The target is a DinB-like domain-containing protein from Planctomycetaceae.

Target sequence: MFARDLVLYGVNQKYLQSLVSGISTQEAKIQPMPGLNTPFWITGHLAISTDYARQLLGEELKCPPAWHKAFGPGSIPGNEQSITASMEELLAAVHAGHVDITTLLPSVNEAWAAQPNPVEFLVKNYPSTGDLMAHLLTTHEAIHLGQLSAWRRFRGLPAVSIG

Starting minibinder sequence: SPPGPLTRSQRLRILALFIVMYLPDVDADEILEVILESEKAKATKANDQKHARRIYKASKNSAEARRALEKFAKDDGLSLDD

Modelled complex:
């Protein structure tokens, strides 16, 4: 049911690791221009997004509540600067979430996937639980990885190929 | 065993977390607290209603959050009054 989405989920994980390789936590917080998402925010945002996917699978949150506040898309710019976690800790949380979702998702059935999306303001684009899950695994991560790739170019860093 | 259908409590927590994620002008700390309390609470209609009412109050300044919670409550037979 989600085998191809999980292939892309794995590609996204590898691409993230390559994009942030050699970038310190201090460098990851540099915002080269106003409004540009930083690697620190993007990695934190991808980490908390694995909790959104966990919830769709009936699991509980694993990321700290402070991260949900600081790394959410509605967060106040600069809130993530108060988070003391390192890039290594954020990347570990992304990886742990990817492992959890990859382990659980193959066991879902069509009835689970066809359930109405409980998030009313997302229903037009993602009518079902399965549609929202597919977005979280693939397009949502890819959008943010593209922002991270752009941040690297703005910083004068070499391009990283997906392959 | 495969994940079963999402319960009302699980669907409320999903909605609550996405409200925190996507919508401005909500009391995010209160909503996150409700999510954590709901995870530990017995999954009853009374608890779901109590938690939904708290999230609704925490969303008093967000028309979009309040509309989503009103639709949720209507669909699941919950009251958001009091």
């Amino acid at each position: 049911m989600f085998a191809r989405d999980l292939v892309l989920y794995g590609v996204n994980q590898k691409y993230l690791q390559s994009l942030v390789s050699g970038i310190s936590t201090q460098e990851a917080k540099i915002q080269p221009m106003p409004g540009l998402n930083t690697p620190f925010w993007i990695t934190g945002h991808l980490a908390i997004s694995t909790d959104y996917a966990r919830q769709l699978l009936g699991e509980e949150l694993k990321c700290p509540p402070a991260w949900h506040k600081a790394f959410g898309p509605g967060s106040i710019p600069g809130n993530e600067q108060s988070i003391t976690a390192s890039m290594e800790e954020l990347l570990a949380a992304v990886h742990a979430g990817h492992v959890d979702i990859t382990t659980l998702l193959p066991s879902v059935n069509e009835a689970w996937a066809a359930q109405p999306n409980p998030v009313e303001f997302l229903v037009k684009n993602y009518p079902s639980t399965g549609d929202l899950m597919a977005h979280l695994l693939t397009t949502h991560e890819a959008i943010h990885l593209g922002q991270l790739s752009a941040w690297r170019r703005f910083r004068g860093l070499p391009a990283v190929s997906i392959g | 065993s495969p994940p079963g259908p999402l319960t009302r409590s699980q669907r409320l927590r999903i909605l609550a977390l996405f409200i925190v994620m996507y919508l401005p002008d909500v009391d995010a700390d209160e909503i996150l607290e409700v999510i954590l309390e709901s995870e530990k609470a017995k999954a009853t209609k009374a608890n779901d209603q109590k938690h939904a009412r708290r999230i609704y109050k925490a969303s008093k300044n967000s028309a979009e959050a309040r509309r989503a919670l009103e639709k949720f409550a209507k669909d699941d037979g919950l009251s958001l009054d009091d």

All structures and outcomes described here are computed predictions, and none has been measured in an experiment.

The first variant, Glu64→Ile, leaves predicted binding about the same. This position in the binder's fourth helix lies against target Phe121 with either side chain, and binder Pro3 picks up a contact with target Leu57. A hydrocarbon side chain might seem a better partner for an aromatic ring, but it brings no clear benefit, so Glu64 stays.

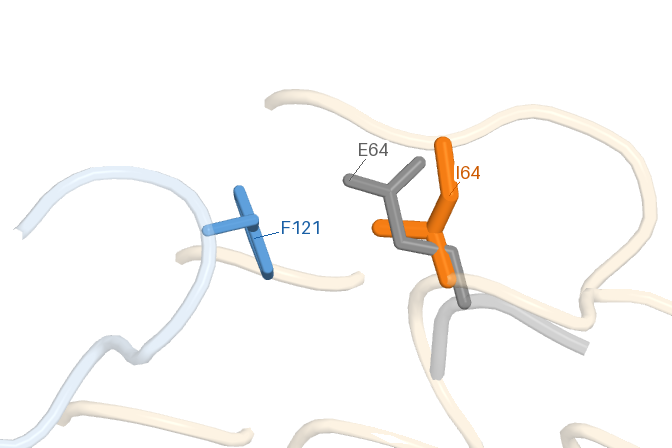
Glu64→Ile beside target Phe121, with the old side chain in gray, the new one in orange and target residues in blue. The close-ups each come from a single predicted structure, whose polar contacts are dashed; the text counts only contacts that most of the models share.

Leu6→Ala is predicted to impair binding. In the binder's N-terminal loop, Leu6 both rests against target Gln115 and makes a backbone hydrogen bond to it. Alanine keeps the bond but loses the packing, probably because a methyl group cannot reach far enough. Nearby, binder Pro3 meets target Trp112, and the backbone hydrogen bond to target Gln55 passes from binder Arg13 to Ile14. Leu6 is retained.

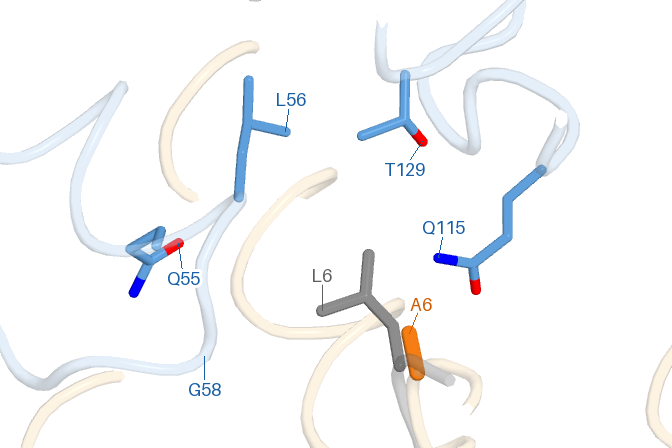
Leu6→Ala with target Gln55, Leu56, Gly58, Gln115 and Thr129.

Pro5→Ile comes out ahead in the prediction. Proline at this loop position only grazes target Gln115, whereas isoleucine settles against both Gln115 and Ala111. The branched nonpolar side chain plausibly covers surface that the compact proline ring leaves open. Binder Pro3 and Leu17 also gain contacts with target Leu57 and Leu61, respectively, while binder Ala68 loses its contact with target Phe121. This variant becomes the working design.

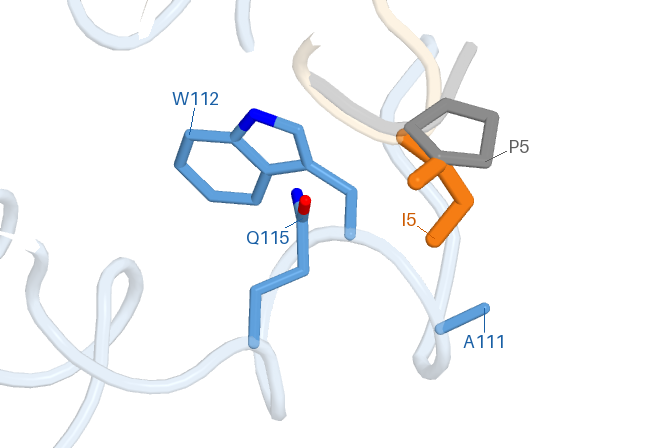
Pro5→Ile with target Ala111, Trp112 and Gln115.

Lys74→Glu makes no appreciable difference to the prediction. Neither residue at this fourth-helix position holds a steady contact with the target, which likely explains why the charge reversal is tolerated. Binder Leu17 now touches target Asp51, and binder Ala68 returns to target Phe121, without evident gain. The mutation is not kept.

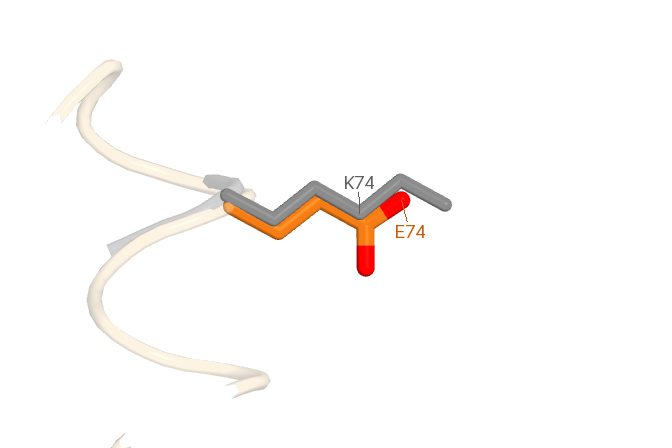
Lys74→Glu, with no target residue close enough to be drawn.

With Tyr22→Val, predicted binding is essentially unchanged. Tyr22, in the binder's first helix, spans target Phe121 and Leu122, while the smaller valine reaches only Phe121. Binder Ala68 again meets Phe121. The aromatic ring and its contact with Leu122 appear dispensable, but removing them offers no advantage, and the working design keeps tyrosine.

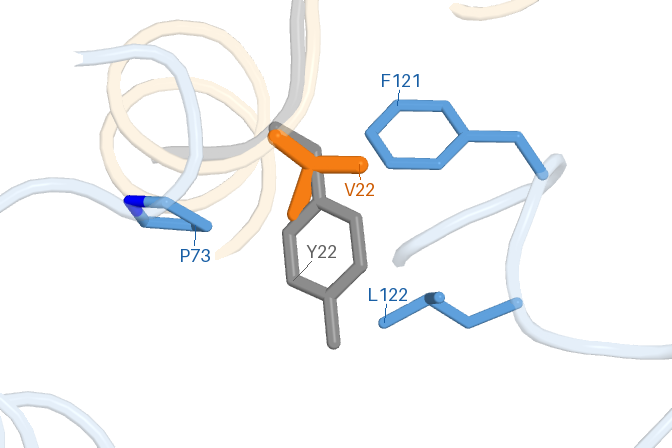
Tyr22→Val with target Pro73, Phe121 and Leu122.

Glu64→Arg comes out level with the working design. Arginine lies against target Phe121 as glutamate does, and the contact between binder Ala68 and that ring reappears. Negative, nonpolar and positive side chains thus fare alike at position 64, suggesting that charge matters little here. Glu64 remains.

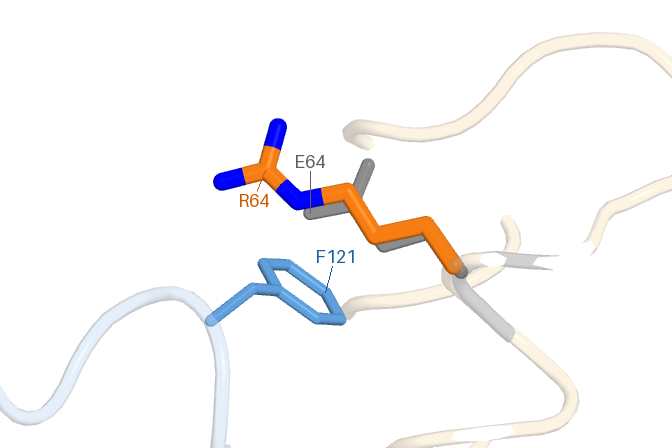
Glu64→Arg beside target Phe121.

Leu32→Tyr falls behind in the prediction. From the binder's second helix, Leu32 fits against target Pro65 and His68. Tyrosine holds on to His68 alone, and binder Leu17 loses its contact with target Leu61. The long, flat ring probably suits this spot less well than leucine and disturbs the neighboring packing. The variant is set aside.

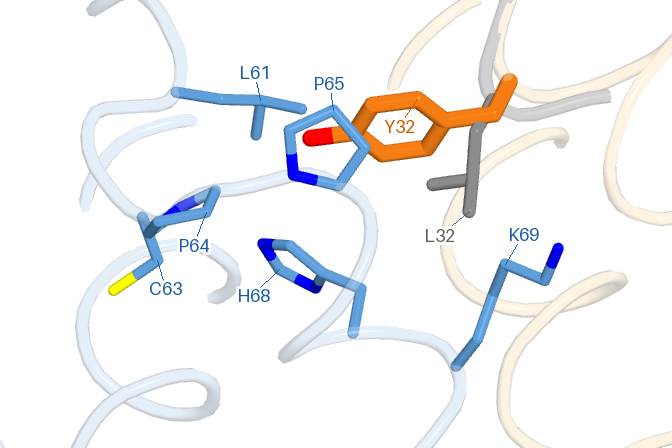
Leu32→Tyr with target Leu61, Cys63, Pro64, Pro65, His68 and Lys69.

Leu23→Gln is predicted to improve binding. Leucine, in the loop after the binder's first helix, packs against target Phe121, whereas glutamine only brushes it. Binder Ala68 regains its contact with Phe121, but it also does so in variants that bring no benefit, so the contacts do not explain the gain. One possibility is that a polar amide is better suited to a partly exposed loop position. Gln23 joins Ile5 in the working design.

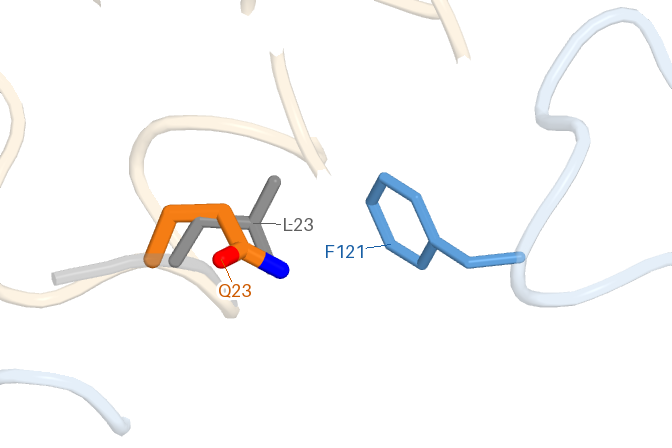
Leu23→Gln beside target Phe121.

Leu17→Tyr is predicted to impair binding severely. Leu17, in the binder's first helix, sits among target Tyr52, Gln55, Leu61 and His68 and makes a backbone hydrogen bond to Tyr52. Tyrosine loses that bond and the packing on Gln55. The disturbance spreads, as binder Gln10 and Arg13 lose their hydrogen bonds to target Gly58 and Gln55, and binder Leu32 leaves target Pro65. New hydrogen bonds from binder Gly4 to target Gln115 and from binder Glu39 to target Gln55 do not compensate, nor does a contact between binder Met21 and target His140. The ring is probably too bulky for the site and shifts the binder, so leucine stays.

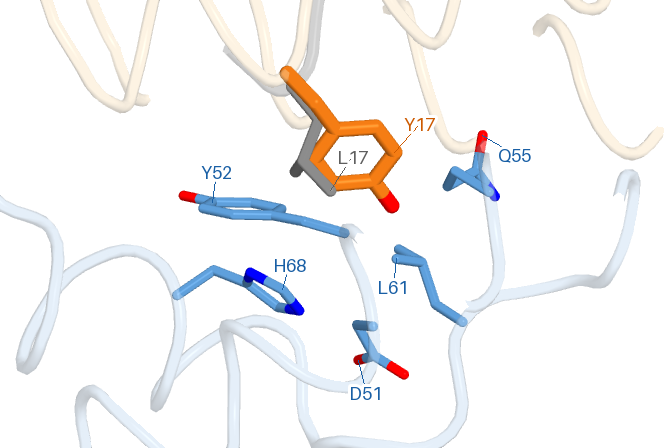
Leu17→Tyr with target Asp51, Tyr52, Gln55, Leu61 and His68.

Ile5→Leu is neutral in the prediction. Both isomers cover target Ala111 and Gln115, which suggests that this loop position benefits from nonpolar bulk regardless of where the side chain branches. The working design retains Ile5.

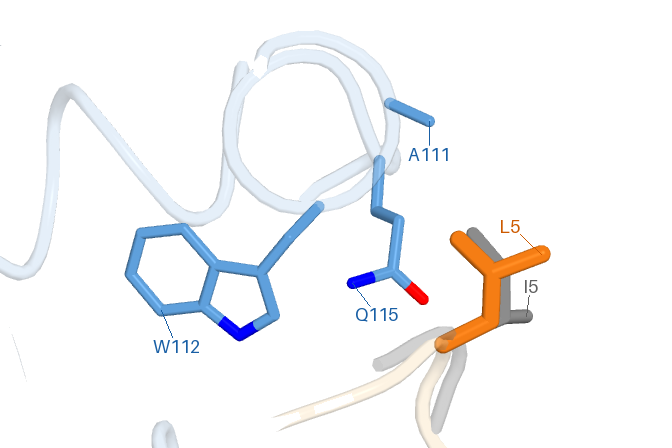
Ile5→Leu with target Ala111, Trp112 and Gln115.

Leu15→Ile also leaves predicted binding much as it was. At this first-helix position, isoleucine preserves leucine's contact with target Val119 and adds one with Pro118, while binder Leu17 touches target Asp51. Either aliphatic residue seems adequate for this nonpolar target loop, and the mutation is not carried forward.

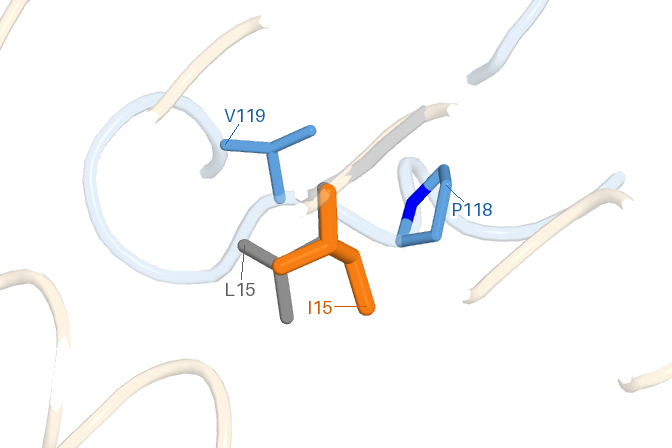
Leu15→Ile with target Pro118 and Val119.

Leu17→Arg comes out far behind in the prediction. Arginine still lies against target Tyr52, Gln55 and Leu61, and it hydrogen-bonds to His68, but the backbone bond to Tyr52 is gone. As with tyrosine, binder Gln10 loses its bond to the backbone of target Gly58 and binder Leu32 leaves target Pro65. Binder Ile35 also parts from target Leu61. The shared losses suggest that a side chain longer than leucine disrupts the fit, and partly burying a charge may add to the cost. Leu17 is kept.

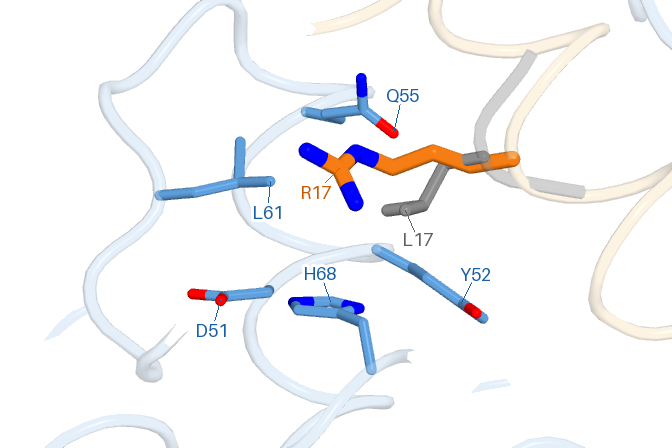
Leu17→Arg with target Asp51, Tyr52, Gln55, Leu61 and His68.

Arg67→Glu has no clear effect on predicted binding. Arg67, in the binder's fourth helix, makes only marginal contact with target Glu120, and glutamate has no steady partner. The position appears too peripheral for its charge to matter much, and arginine remains.

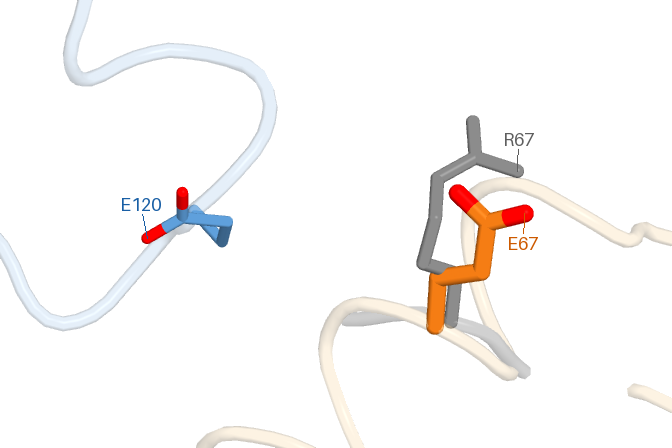
Arg67→Glu near target Glu120.

For Glu64→Ser, the prediction is again about even. The short serine scarcely reaches target Phe121, while binder Gln23 now packs against the ring. Together with the isoleucine and arginine variants, this suggests that close packing from position 64 is not required. The working design is unchanged.

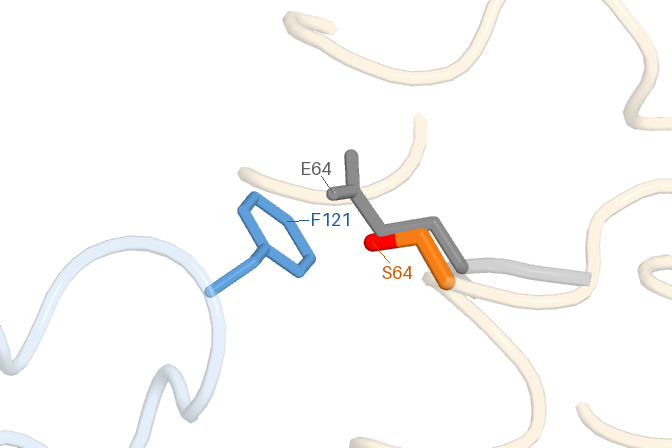
Glu64→Ser beside target Phe121.

Ala28→Glu neither improves nor impairs predicted binding to any clear degree. Both side chains at this second-helix position only skim target Lys69, so the added negative charge yields no salt bridge. Binder Gln23 again moves against target Phe121 without evident benefit. Ala28 is retained.

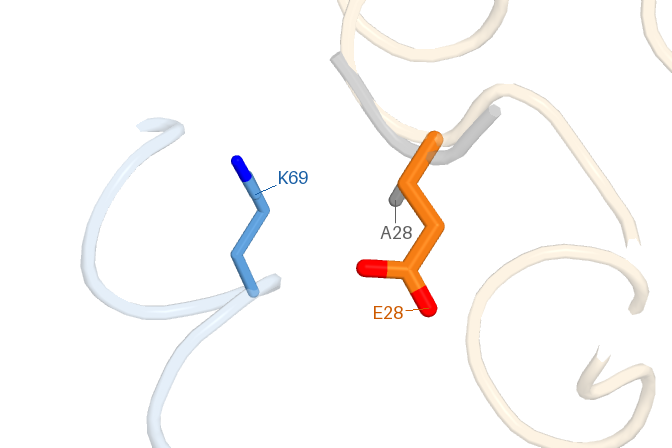
Ala28→Glu near target Lys69.

The best design overall carries Pro5→Ile/Leu23→Gln. It comes out far ahead of the starting design in the prediction, and its interface is modelled with confidence.

Final minibinder sequence: SPPGILTRSQRLRILALFIVMYQPDVDADEILEVILESEKAKATKANDQKHARRIYKASKNSAEARRALEKFAKDDGLSLDD

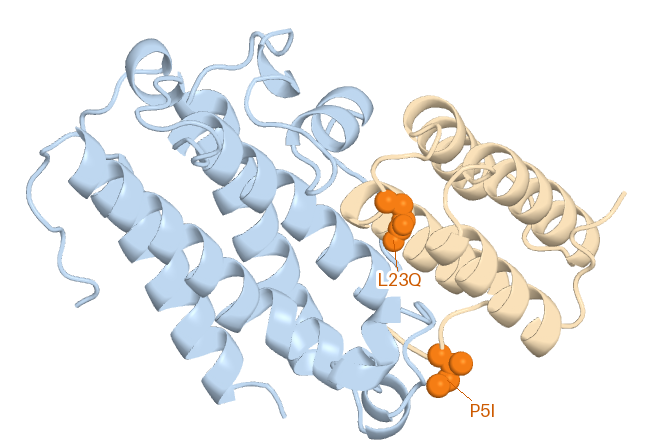
The whole final complex, with the target in pale blue, the binder in pale orange and the side chains that differ from the start as orange spheres.

Against this target, the predictions favor a largely nonpolar face on the binder's first helix, supported by the second helix and the N-terminal loop. Binder position 17 is the most sensitive of those tested, with leucine preferred among target Tyr52, Gln55, Leu61 and His68. Leucine is also preferred at binder position 32, against target Pro65 and His68. In the loop, the predictions favor isoleucine or leucine at position 5, covering target Ala111 and Gln115, and leucine over alanine at position 6. Glutamine is favored over leucine at position 23, for reasons that remain uncertain.

Other modelled contacts are untested by mutation. Binder Ile14 packs against target Gln55, Leu56 and Pro118, Phe18 against target Tyr52, Val119, Leu122 and Leu132, and Ile19 against target Phe121. Binder Asp29 forms a salt bridge with target Lys69.

The predictions tolerate isoleucine at binder position 15 and valine at 22, and show no benefit from the charge changes at 28, 64, 67 and 74. The changes they disfavor are alanine at 6, tyrosine at 32 and, most of all, tyrosine or arginine at 17.